Researcher: The surface in question is a patch of helix, strand and loop on a DUF3168 domain-containing protein from Staphylococcus, and the binder is a nanobody.

Target sequence: MQSAQFQLFNYIFKQVSALGVPVITMRDYHDDVPYPFVMIQSMTDDEHKATFDSYTGRPSATLHIWGLDDDRGAHDALYMQVHNILSDDIALDGYTLFNAQINTNVSDNDTTEQTLIHTTINVEYDAH

Starting design: QVQLQESGGGLEQPGGSLRLSCATSGVISSFAMVGWYRQAPGKQRELVATFIKYSSTIYADFVEGRFTISRDNAKNTVYLQMNGLRPEDTAVYYCHAYKVNYDDGTAPDYWGQGTQVTVSS

Modelled complex:
Amino acid sequence: MQSAQFQLFNYIFKQVSALGVPVITMRDYHDDVPYPFVMIQSMTDDEHKATFDSYTGRPSATLHIWGLDDDRGAHDALYMQVHNILSDDIALDGYTLFNAQINTNVSDNDTTEQTLIHTTINVEYDAH
Amino acid sequence: QVQLQESGGGLEQPGGSLRLSCATSGVISSFAMVGWYRQAPGKQRELVATFIKYSSTIYADFVEGRFTISRDNAKNTVYLQMNGLRPEDTAVYYCHAYKVNYDDGTAPDYWGQGTQVTVSS
């Protein structure tokens, strides 16, 4: 059975991809991803291996939405769709995630040619 | 519809190697995910390795560097090179593709019929 963290990543990846935007797990080497897109900062990296007694943490994720400043309405609509996905109770294999706690931060980033909107979403769940 | 056909499974001894192949009827670069899952008797299906469009390849922790996923885009074929096989690798291995169809708003998963890998104890 794969961890709740890994299952949460796969769930988010599939649900957000179904919105019709690119979803990535690392952006630093892919400058050709079209805007808007979502990056999942996944907790599936093995740098966070299982703890010393059992998995008792709260499954969590960080998402980054990047979009162009000239389409703020579309950025807000995508954010609302992502927020709705993260807010639902989630049935995983051997876990139920509930009571989503969501924190959102929005910023503008200038580039040489354009201004980007960057929304960061942190979510944590209770699990049983 | 995308069709997936696995081959290359079989019986091996511990420490042995197998190479699995998955022929796809679709263009590999169009999939949001394409890779391999496995299912041992009485267990849930679990991810082994997958390509993700625009991103790095993901491997499950239990792979521990023993398996390598690769692809030949010209042949629309995905491979899983399995080295250092262990009895716990015994399972049916499934090819999997996830494709988002922007034209009709659907996002189906596609699965092959599976290929058996057996590692003697």
């Amino acid at each position: 059975m794969q961890s709740a963290q890994f299952q949460l990543f796969n769930y988010i990846f599939k649900q957000v991809s179904a919105l019709g935007v690119p979803v990535i797990t690392m952006r630093d080497y892919h400058d050709d991803v079209p805007y808007p897109f979502v990056m999942i900062q996944s907790m599936t990296d093995d740098e966070h291996k299982a703890t010393f007694d059992s998995y008792t943490g709260r499954p969590s994720a960080t998402l980054h939405i990047w979009g162009l400043d000239d389409d703020r309405g579309a950025h807000d609509a995508l954010y609302m769709q992502v927020h709705n996905i993260l807010s639902d109770d989630i049935a995983l294999d051997g876990y139920t995630l509930f009571n989503a706690q969501i924190n959102t931060n929005v910023s503008d980033n200038d580039t040489t040619e354009q201004t980007l909107i960057h929304t960061t979403i942190n979510v944590e769940y209770d699990a049983h | 519809q995308v069709q997936l056909q696995e081959s290359g499974g079989g019986l091996e001894q511990p420490g042995g190697s197998l190479r699995l192949s998955c022929a796809t009827s679709g263009v590999i670069s169009s999939f949001a995910m394409v890779g391999w899952y496995r299912q041992a008797p009485g267990k849930q299906r679990e991810l082994v390795a997958t390509f993700i469009k625009y991103s790095s390849t993901i491997y499950a922790d239990f792979v521990e560097g023993r398996f390598t996923i690769s692809r030949d885009n010209a042949k629309n074929t995905v491979y899983l090179q399995m080295n250092g096989l262990r009895p716990e690798d015994t399972a049916v291995y499934y090819c999997h593709a996830y494709k988002v169809n922007y034209d009709d708003g659907t996002a189906p998963d596609y699965w092959g019929q599976g290929t058996q890998v057996t590692v003697s104890s």

Modeller: Every structure and binding outcome here is computed, and none is measured. Residues are numbered sequentially along each chain, without an antibody scheme.

Researcher: Is Ser55→Lys, in the binder's CDR2 loop, likely to strengthen binding?

Modeller: No, it is predicted to weaken it. Neither version docks convincingly, so contacts cannot explain why. The starting sequence remains the working design.

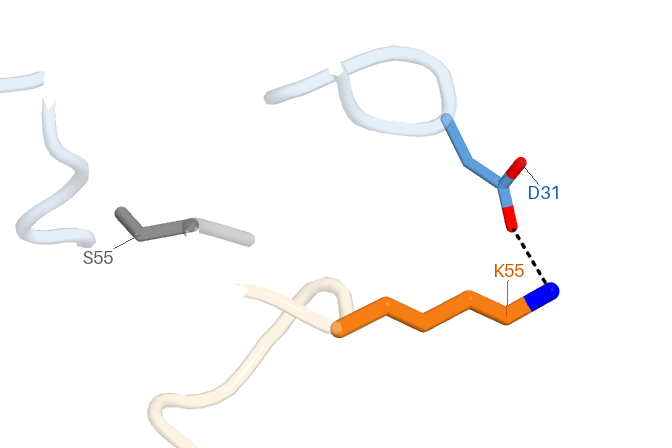
Ser55→Lys near target Asp31, with the old binder laid onto the new pose, the old side chain gray, the new one orange and target residues blue. Here and below, any dashes link polar atoms that lie close in one sampled model; some don't hold up in repeat predictions, and the text doesn't count them.

Researcher: Would Ala107→Met, in CDR3, make a stronger or weaker binder?

Modeller: Weaker, by prediction. Again there is no reliable placement to interpret, and Ala107 stays.

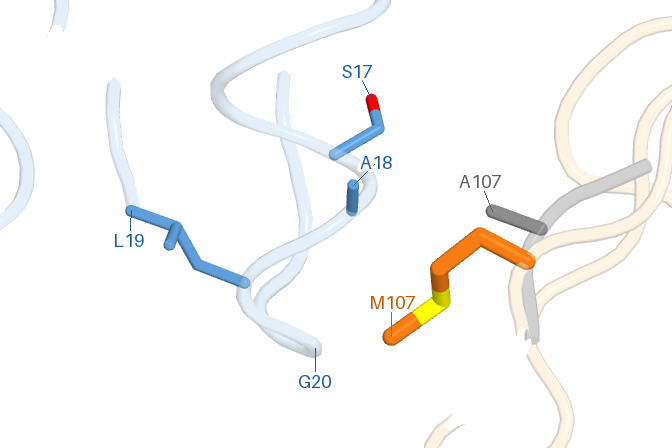
Ala107→Met beside target Ser17, Ala18, Leu19 and Gly20.

Researcher: Should Ile52→Leu, in CDR2, be considered a gain-of-binding mutant?

Modeller: Yes, the predicted gain is large. The binder now settles into a definite position, with Leu52 against target Phe13. Leucine branches farther from the backbone than isoleucine, which may let it fit the aromatic ring better. This becomes the working design.

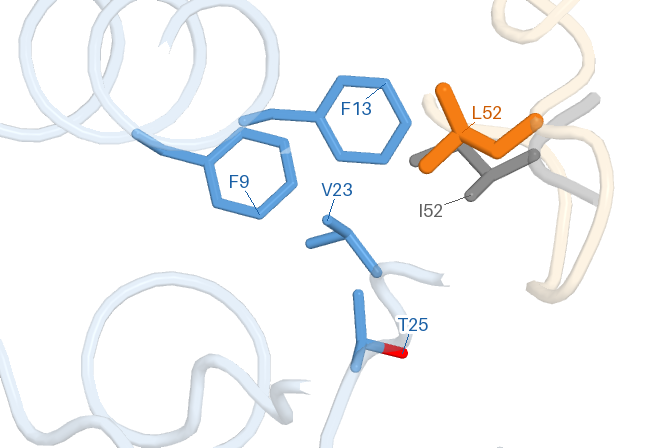
Ile52→Leu with target Phe9, Phe13, Val23 and Thr25.

Researcher: Tell me plainly whether Ser56→Arg in CDR2, with Ala107→Asn, helps or harms binding.

Modeller: It harms predicted binding badly. Ser56 hydrogen-bonds to target Asp28 through both backbone and side chain; arginine keeps the backbone bond and makes a salt bridge. Binder Tyr54 also gains contact with target Val33, but Asn107 loses alanine's packing against target Ala18. Either a bulky arginine or the loss of that nonpolar contact could be responsible.

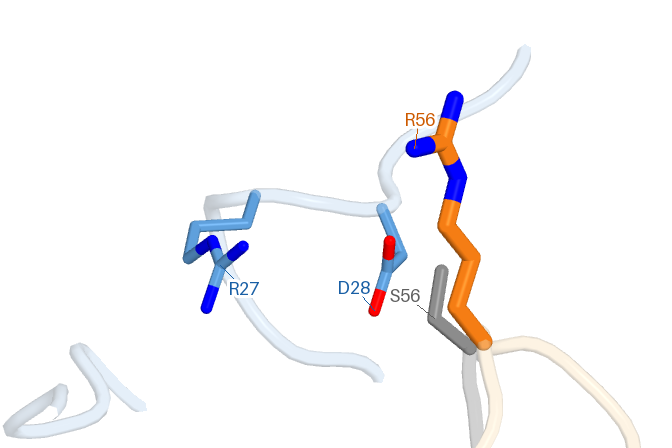
Ser56→Arg beside target Arg27 and Asp28.

Researcher: Is Phe31→Leu in CDR1, with Ile58→Leu in CDR2, better, worse or the same as the working design?

Modeller: Better, as modelled, and both edits are kept. Position 31 has no lasting target contact either way. Leu58 rests against target Phe6 and Phe9 as isoleucine does, while binder Leu52 now also reaches Phe9. The aromatic patch may be covered more snugly, though neither edit can take sole credit.

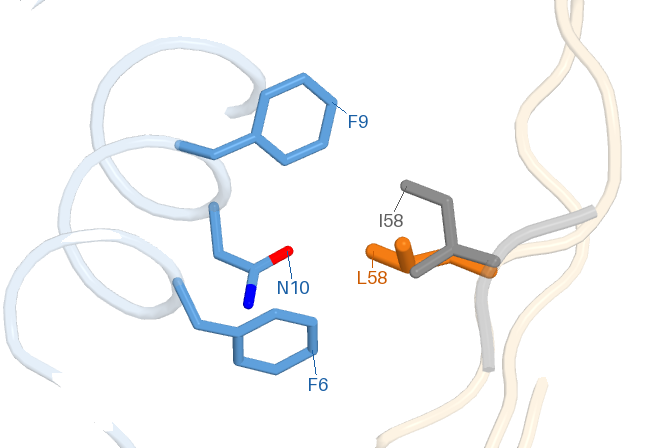
Ile58→Leu with target Phe6, Phe9 and Asn10.

Researcher: Would Ser55→Lys with Tyr59→Glu, both in CDR2, be preferred over the working design?

Modeller: No, the working design is expected to bind far better. Ser55 hydrogen-bonds to the backbone of target Thr25 and sits against Asp28; lysine loses the bond and only grazes Asp28. Glu59 trades a faint contact with target Phe6 for a salt bridge to target Lys49, which apparently cannot rescue the pair.

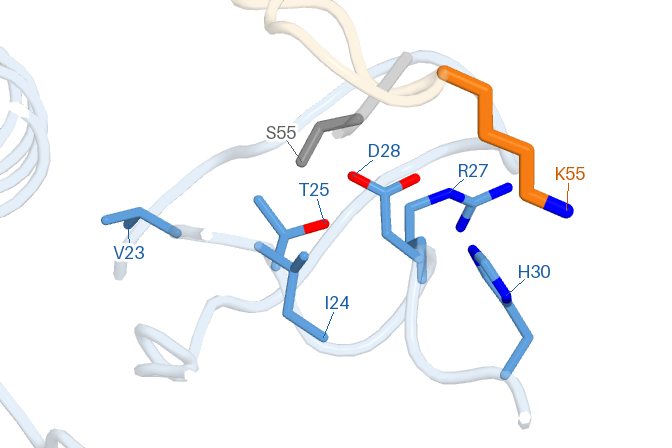
Ser55→Lys near target Ile24, Thr25 and Asp28.

Researcher: Are Tyr102→Lys and Gly105→Lys, in CDR3, likely to strengthen binding?

Modeller: No, the prediction is about neutral. Lys102 lies against target Gly20 as tyrosine does and adds a hydrogen bond to its backbone, while position 105 stays off the target. The new bond may merely replace one to water. The working design is unchanged.

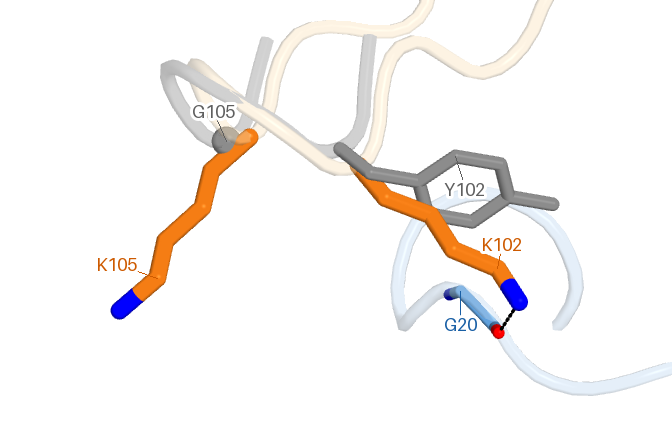
Tyr102→Lys and Gly105→Lys with target Gly20.

Researcher: With Leu31→Phe and, in CDR3, Tyr98→Phe, would you call the binder stronger or weaker?

Modeller: Much weaker, as computed. Phe98 still leans on target Lys14 but lacks the hydroxyl that bonds to its backbone. Position 31 remains out of contact. Elsewhere, binder Leu52 loses target Phe9, and binder Ser56 gains packing against target Asp28. The missing hydrogen bond is a plausible cause, but the reversion at 31 may contribute.

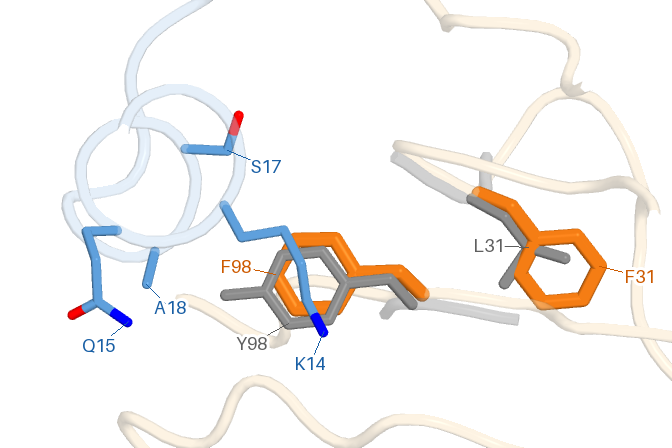
Tyr98→Phe and Leu31→Phe with target Lys14, Gln15, Ser17 and Ala18.

Researcher: Does Tyr54→Ile, in CDR2, count as a gain-of-binding mutant?

Modeller: No, it shows a large predicted loss. Tyr54 covers target Pro22 and Ile24, and with isoleucine the binder can no longer be placed reliably. A short, branched side chain probably cannot stand in for the broad ring.

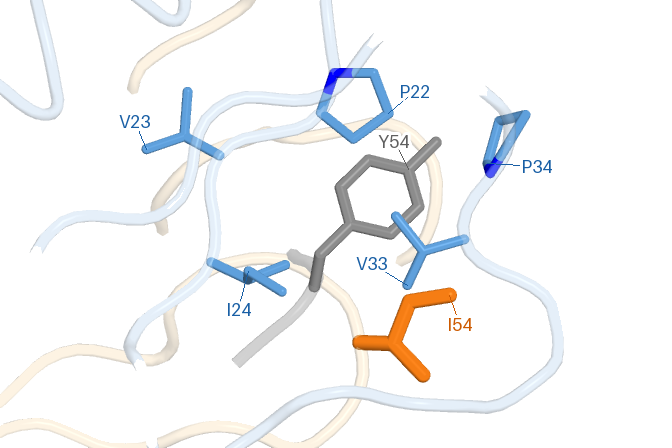
Tyr54→Ile laid onto the earlier design's pose, near target Pro22, Ile24 and Val33.

Researcher: Does Ser55→Tyr help or harm?

Modeller: It harms modelled binding. Tyrosine contacts target Ile24 and Asp28 but gives up serine's bond to the Thr25 backbone. Extra packing seems a poor trade for a hydroxyl held close to the binder's main chain.

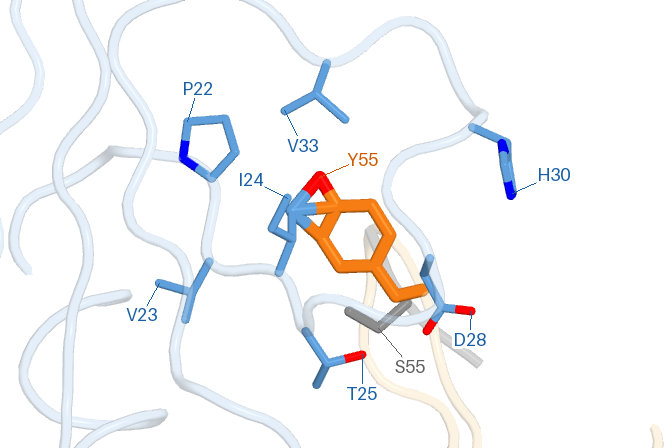
Ser55→Tyr beside target Ile24, Thr25 and Asp28.

Researcher: Is Asp109→Thr, in CDR3, better, worse or the same?

Modeller: Worse, in the prediction. Asp109 forms a salt bridge with target Lys14. With threonine, the binder sits differently and this residue meets target Gly20 instead, suggesting that the charge pair helps set the orientation.

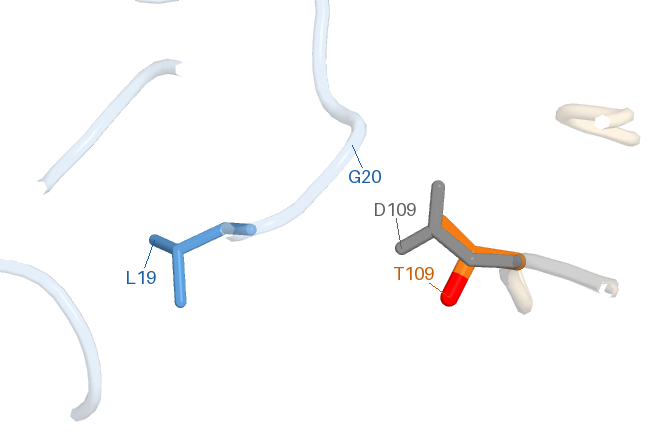
Asp109→Thr near target Leu19 and Gly20, with the old binder laid onto the new pose.

Researcher: Would Thr106→Ser, also in CDR3, be preferred for engaging the target?

Modeller: No, the two are expected to bind about equally. Neither residue holds a target contact, so removing a methyl group probably matters little. Thr106 stays.

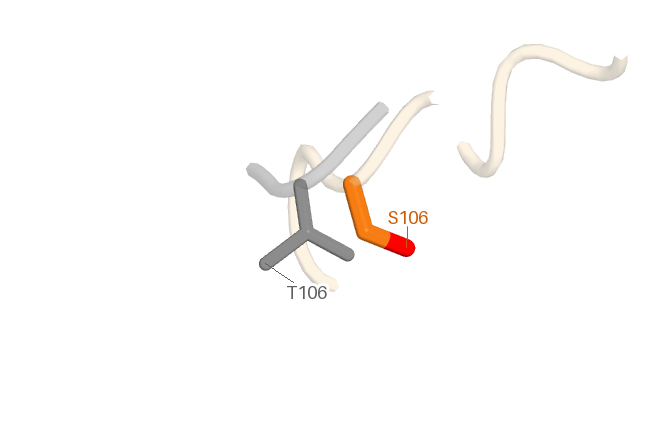
Thr106→Ser, with no target residue close enough to draw.

Researcher: Is Tyr54→Leu likely to strengthen binding?

Modeller: No, it is predicted to weaken it. Leucine keeps the contact with target Pro22 but loses Ile24. Being hydrophobic appears insufficient here without the reach to span both.

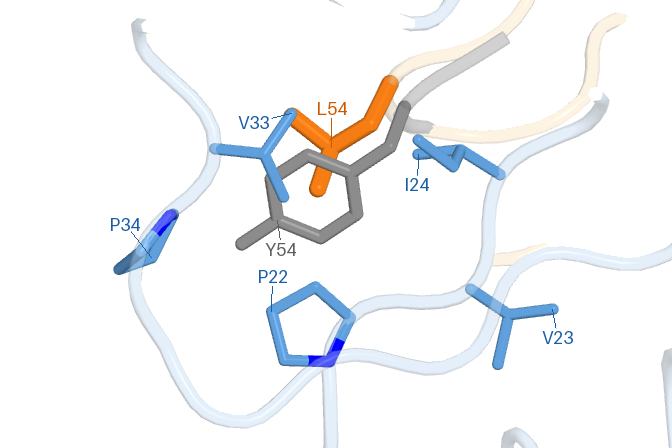
Tyr54→Leu near target Pro22, Val23 and Ile24.

Researcher: If Tyr102→Lys, Gly105→Lys and Pro108→Glu were made together in CDR3, would the binder be stronger or weaker?

Modeller: Stronger, by prediction, and all three enter the working design. Lys102 retains the contact with target Gly20, Lys105 brushes target Ala18, and position 108 has no stable contact before or after. Since the lysines alone are neutral, Pro108→Glu makes the difference, at least alongside them. The contacts do not explain it; replacing a rigid proline may let the loop settle differently.

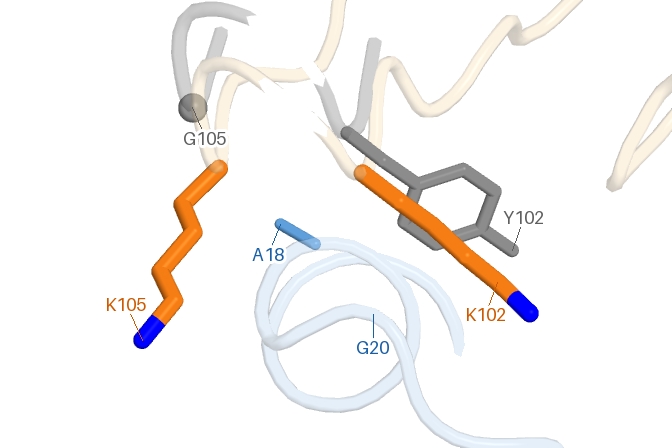
Tyr102→Lys and Gly105→Lys with target Ala18 and Gly20.

Researcher: Should Tyr54→Phe with Asp109→Trp be considered a gain-of-binding mutant?

Modeller: No, computed binding falls sharply, and no dependable docking remains. Tryptophan cannot make aspartate's salt bridge to target Lys14, and the ring that covers target Pro22 and Ile24 loses its hydroxyl. The lost charge is a reasonable suspect given Asp109→Thr, but the two effects cannot be separated.

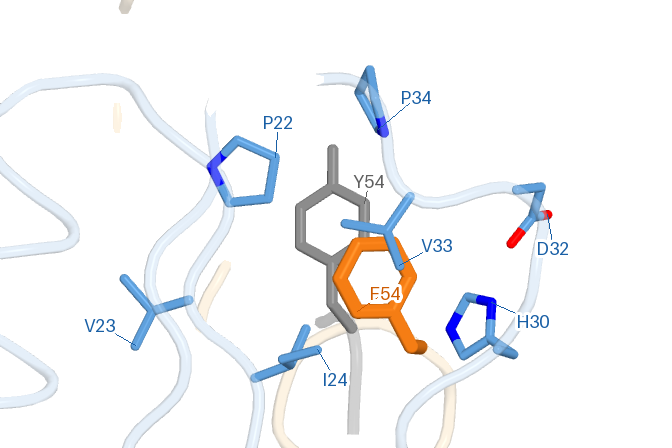
Tyr54→Phe laid onto the earlier design's pose, near target Pro22, Ile24 and Val33.

Researcher: Plainly, does Met33→Tyr in CDR1, with Ser55→Arg and Lys102→Asn, help or harm?

Modeller: It harms predicted binding. Tyr33 keeps methionine's contacts with target Phe13 and Lys14, adding packing and a hydrogen bond at Asn10. However, Arg55 loses the bond to target Thr25 and hardly reaches Asp28, while Asn102 only skims target Gly20. Those losses may outweigh any gain at 33.

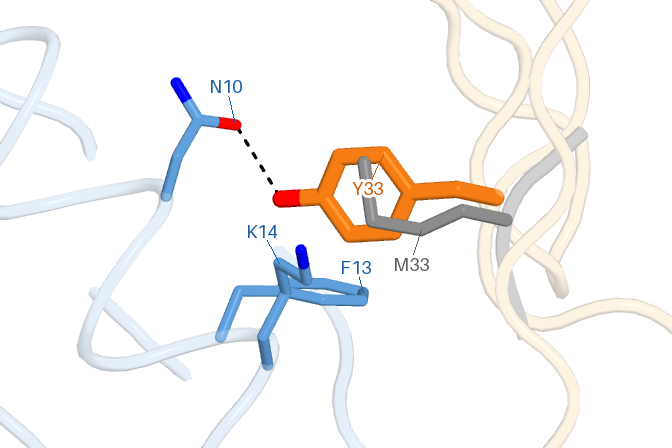
Met33→Tyr with target Asn10, Phe13 and Lys14.

Researcher: Is the mutant with Val34→Ile in CDR1, Thr57→Pro in CDR2 and Asp103→Glu in CDR3 better, worse or the same?

Modeller: About the same, as modelled, and it is not carried forward. None of these positions engages the target steadily in either version. Binder Leu52 loses target Phe9, which suggests that this particular contact is dispensable.

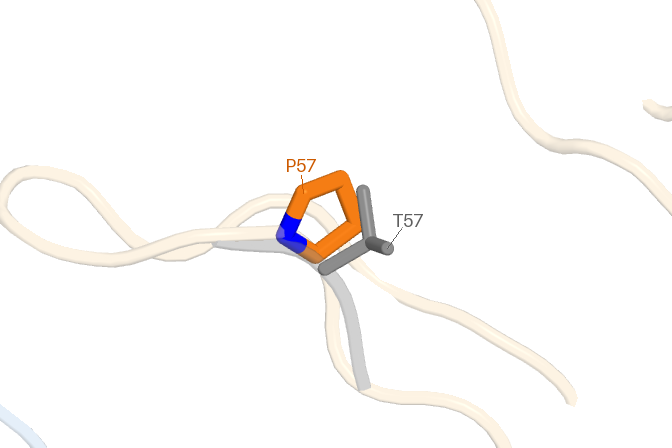
Thr57→Pro, with no target residue near enough to show.

Researcher: Would Ser55→Thr with Tyr98→Phe be preferred over the working design?

Modeller: No, the working design is predicted to bind better. Thr55 keeps serine's contacts, adds hydrogen bonds to target Thr25 and Asp28, and touches Ile24. Phe98 again stays against target Lys14 without the backbone bond. That loss is the likelier explanation, though neither edit appears alone.

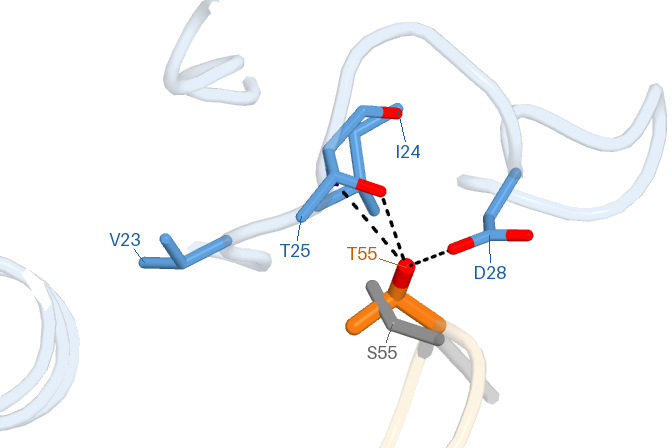
Ser55→Thr beside target Val23, Ile24, Thr25 and Asp28.

Researcher: Which design is best overall?

Modeller: The one carrying Phe31→Leu, Ile52→Leu, Ile58→Leu, Tyr102→Lys, Gly105→Lys and Pro108→Glu. It is predicted to bind far better than the start, with a confidently modelled interface.

Final sequence: QVQLQESGGGLEQPGGSLRLSCATSGVISSLAMVGWYRQAPGKQRELVATFLKYSSTLYADFVEGRFTISRDNAKNTVYLQMNGLRPEDTAVYYCHAYKVNKDDKTAEDYWGQGTQVTVSS

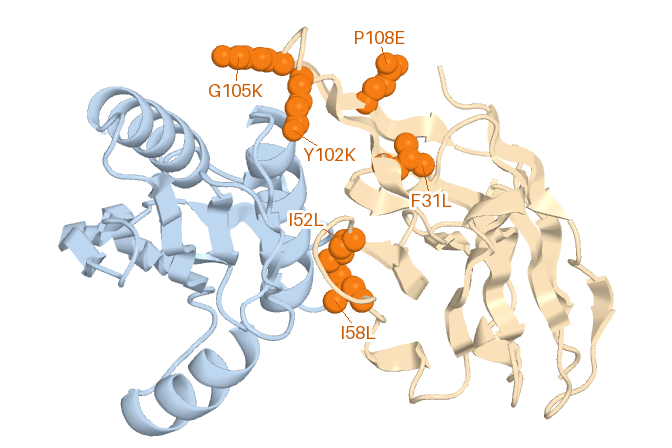
The whole final complex, with the target pale blue, the binder pale orange and side chains that differ from the start as orange spheres.

Researcher: What does this target want from a binder?

Modeller: The predictions favor nonpolar cover for the target's helical Phe6, Phe9 and Phe13. Binder Leu52 is the clearest gain, joined there by Leu58, Met33 and framework Leu47 and Ala60. Farther along, binder Val100 and Ala107 lie against target Ala18, Lys102 meets target Gly20, and the broad ring of Tyr54 spans target Pro22 and Ile24.

Around that packing, they favor specific polar partners: small hydroxyl side chains at binder 55 and 56 for target Thr25 and Asp28, tyrosine at 98 for the backbone of target Lys14, and aspartate at 109 for its charge. Glu108 is favored alongside the new CDR3 lysines despite making no steady contact.

They argue against bulky residues at 55, aliphatic replacements at 54 and removing the charge at 109. Less certainly, because the evidence comes from combined edits, they argue against removing the hydroxyl at 98. New salt bridges or hydrogen bonds elsewhere do not make up for giving away those existing contacts in any of these mutants.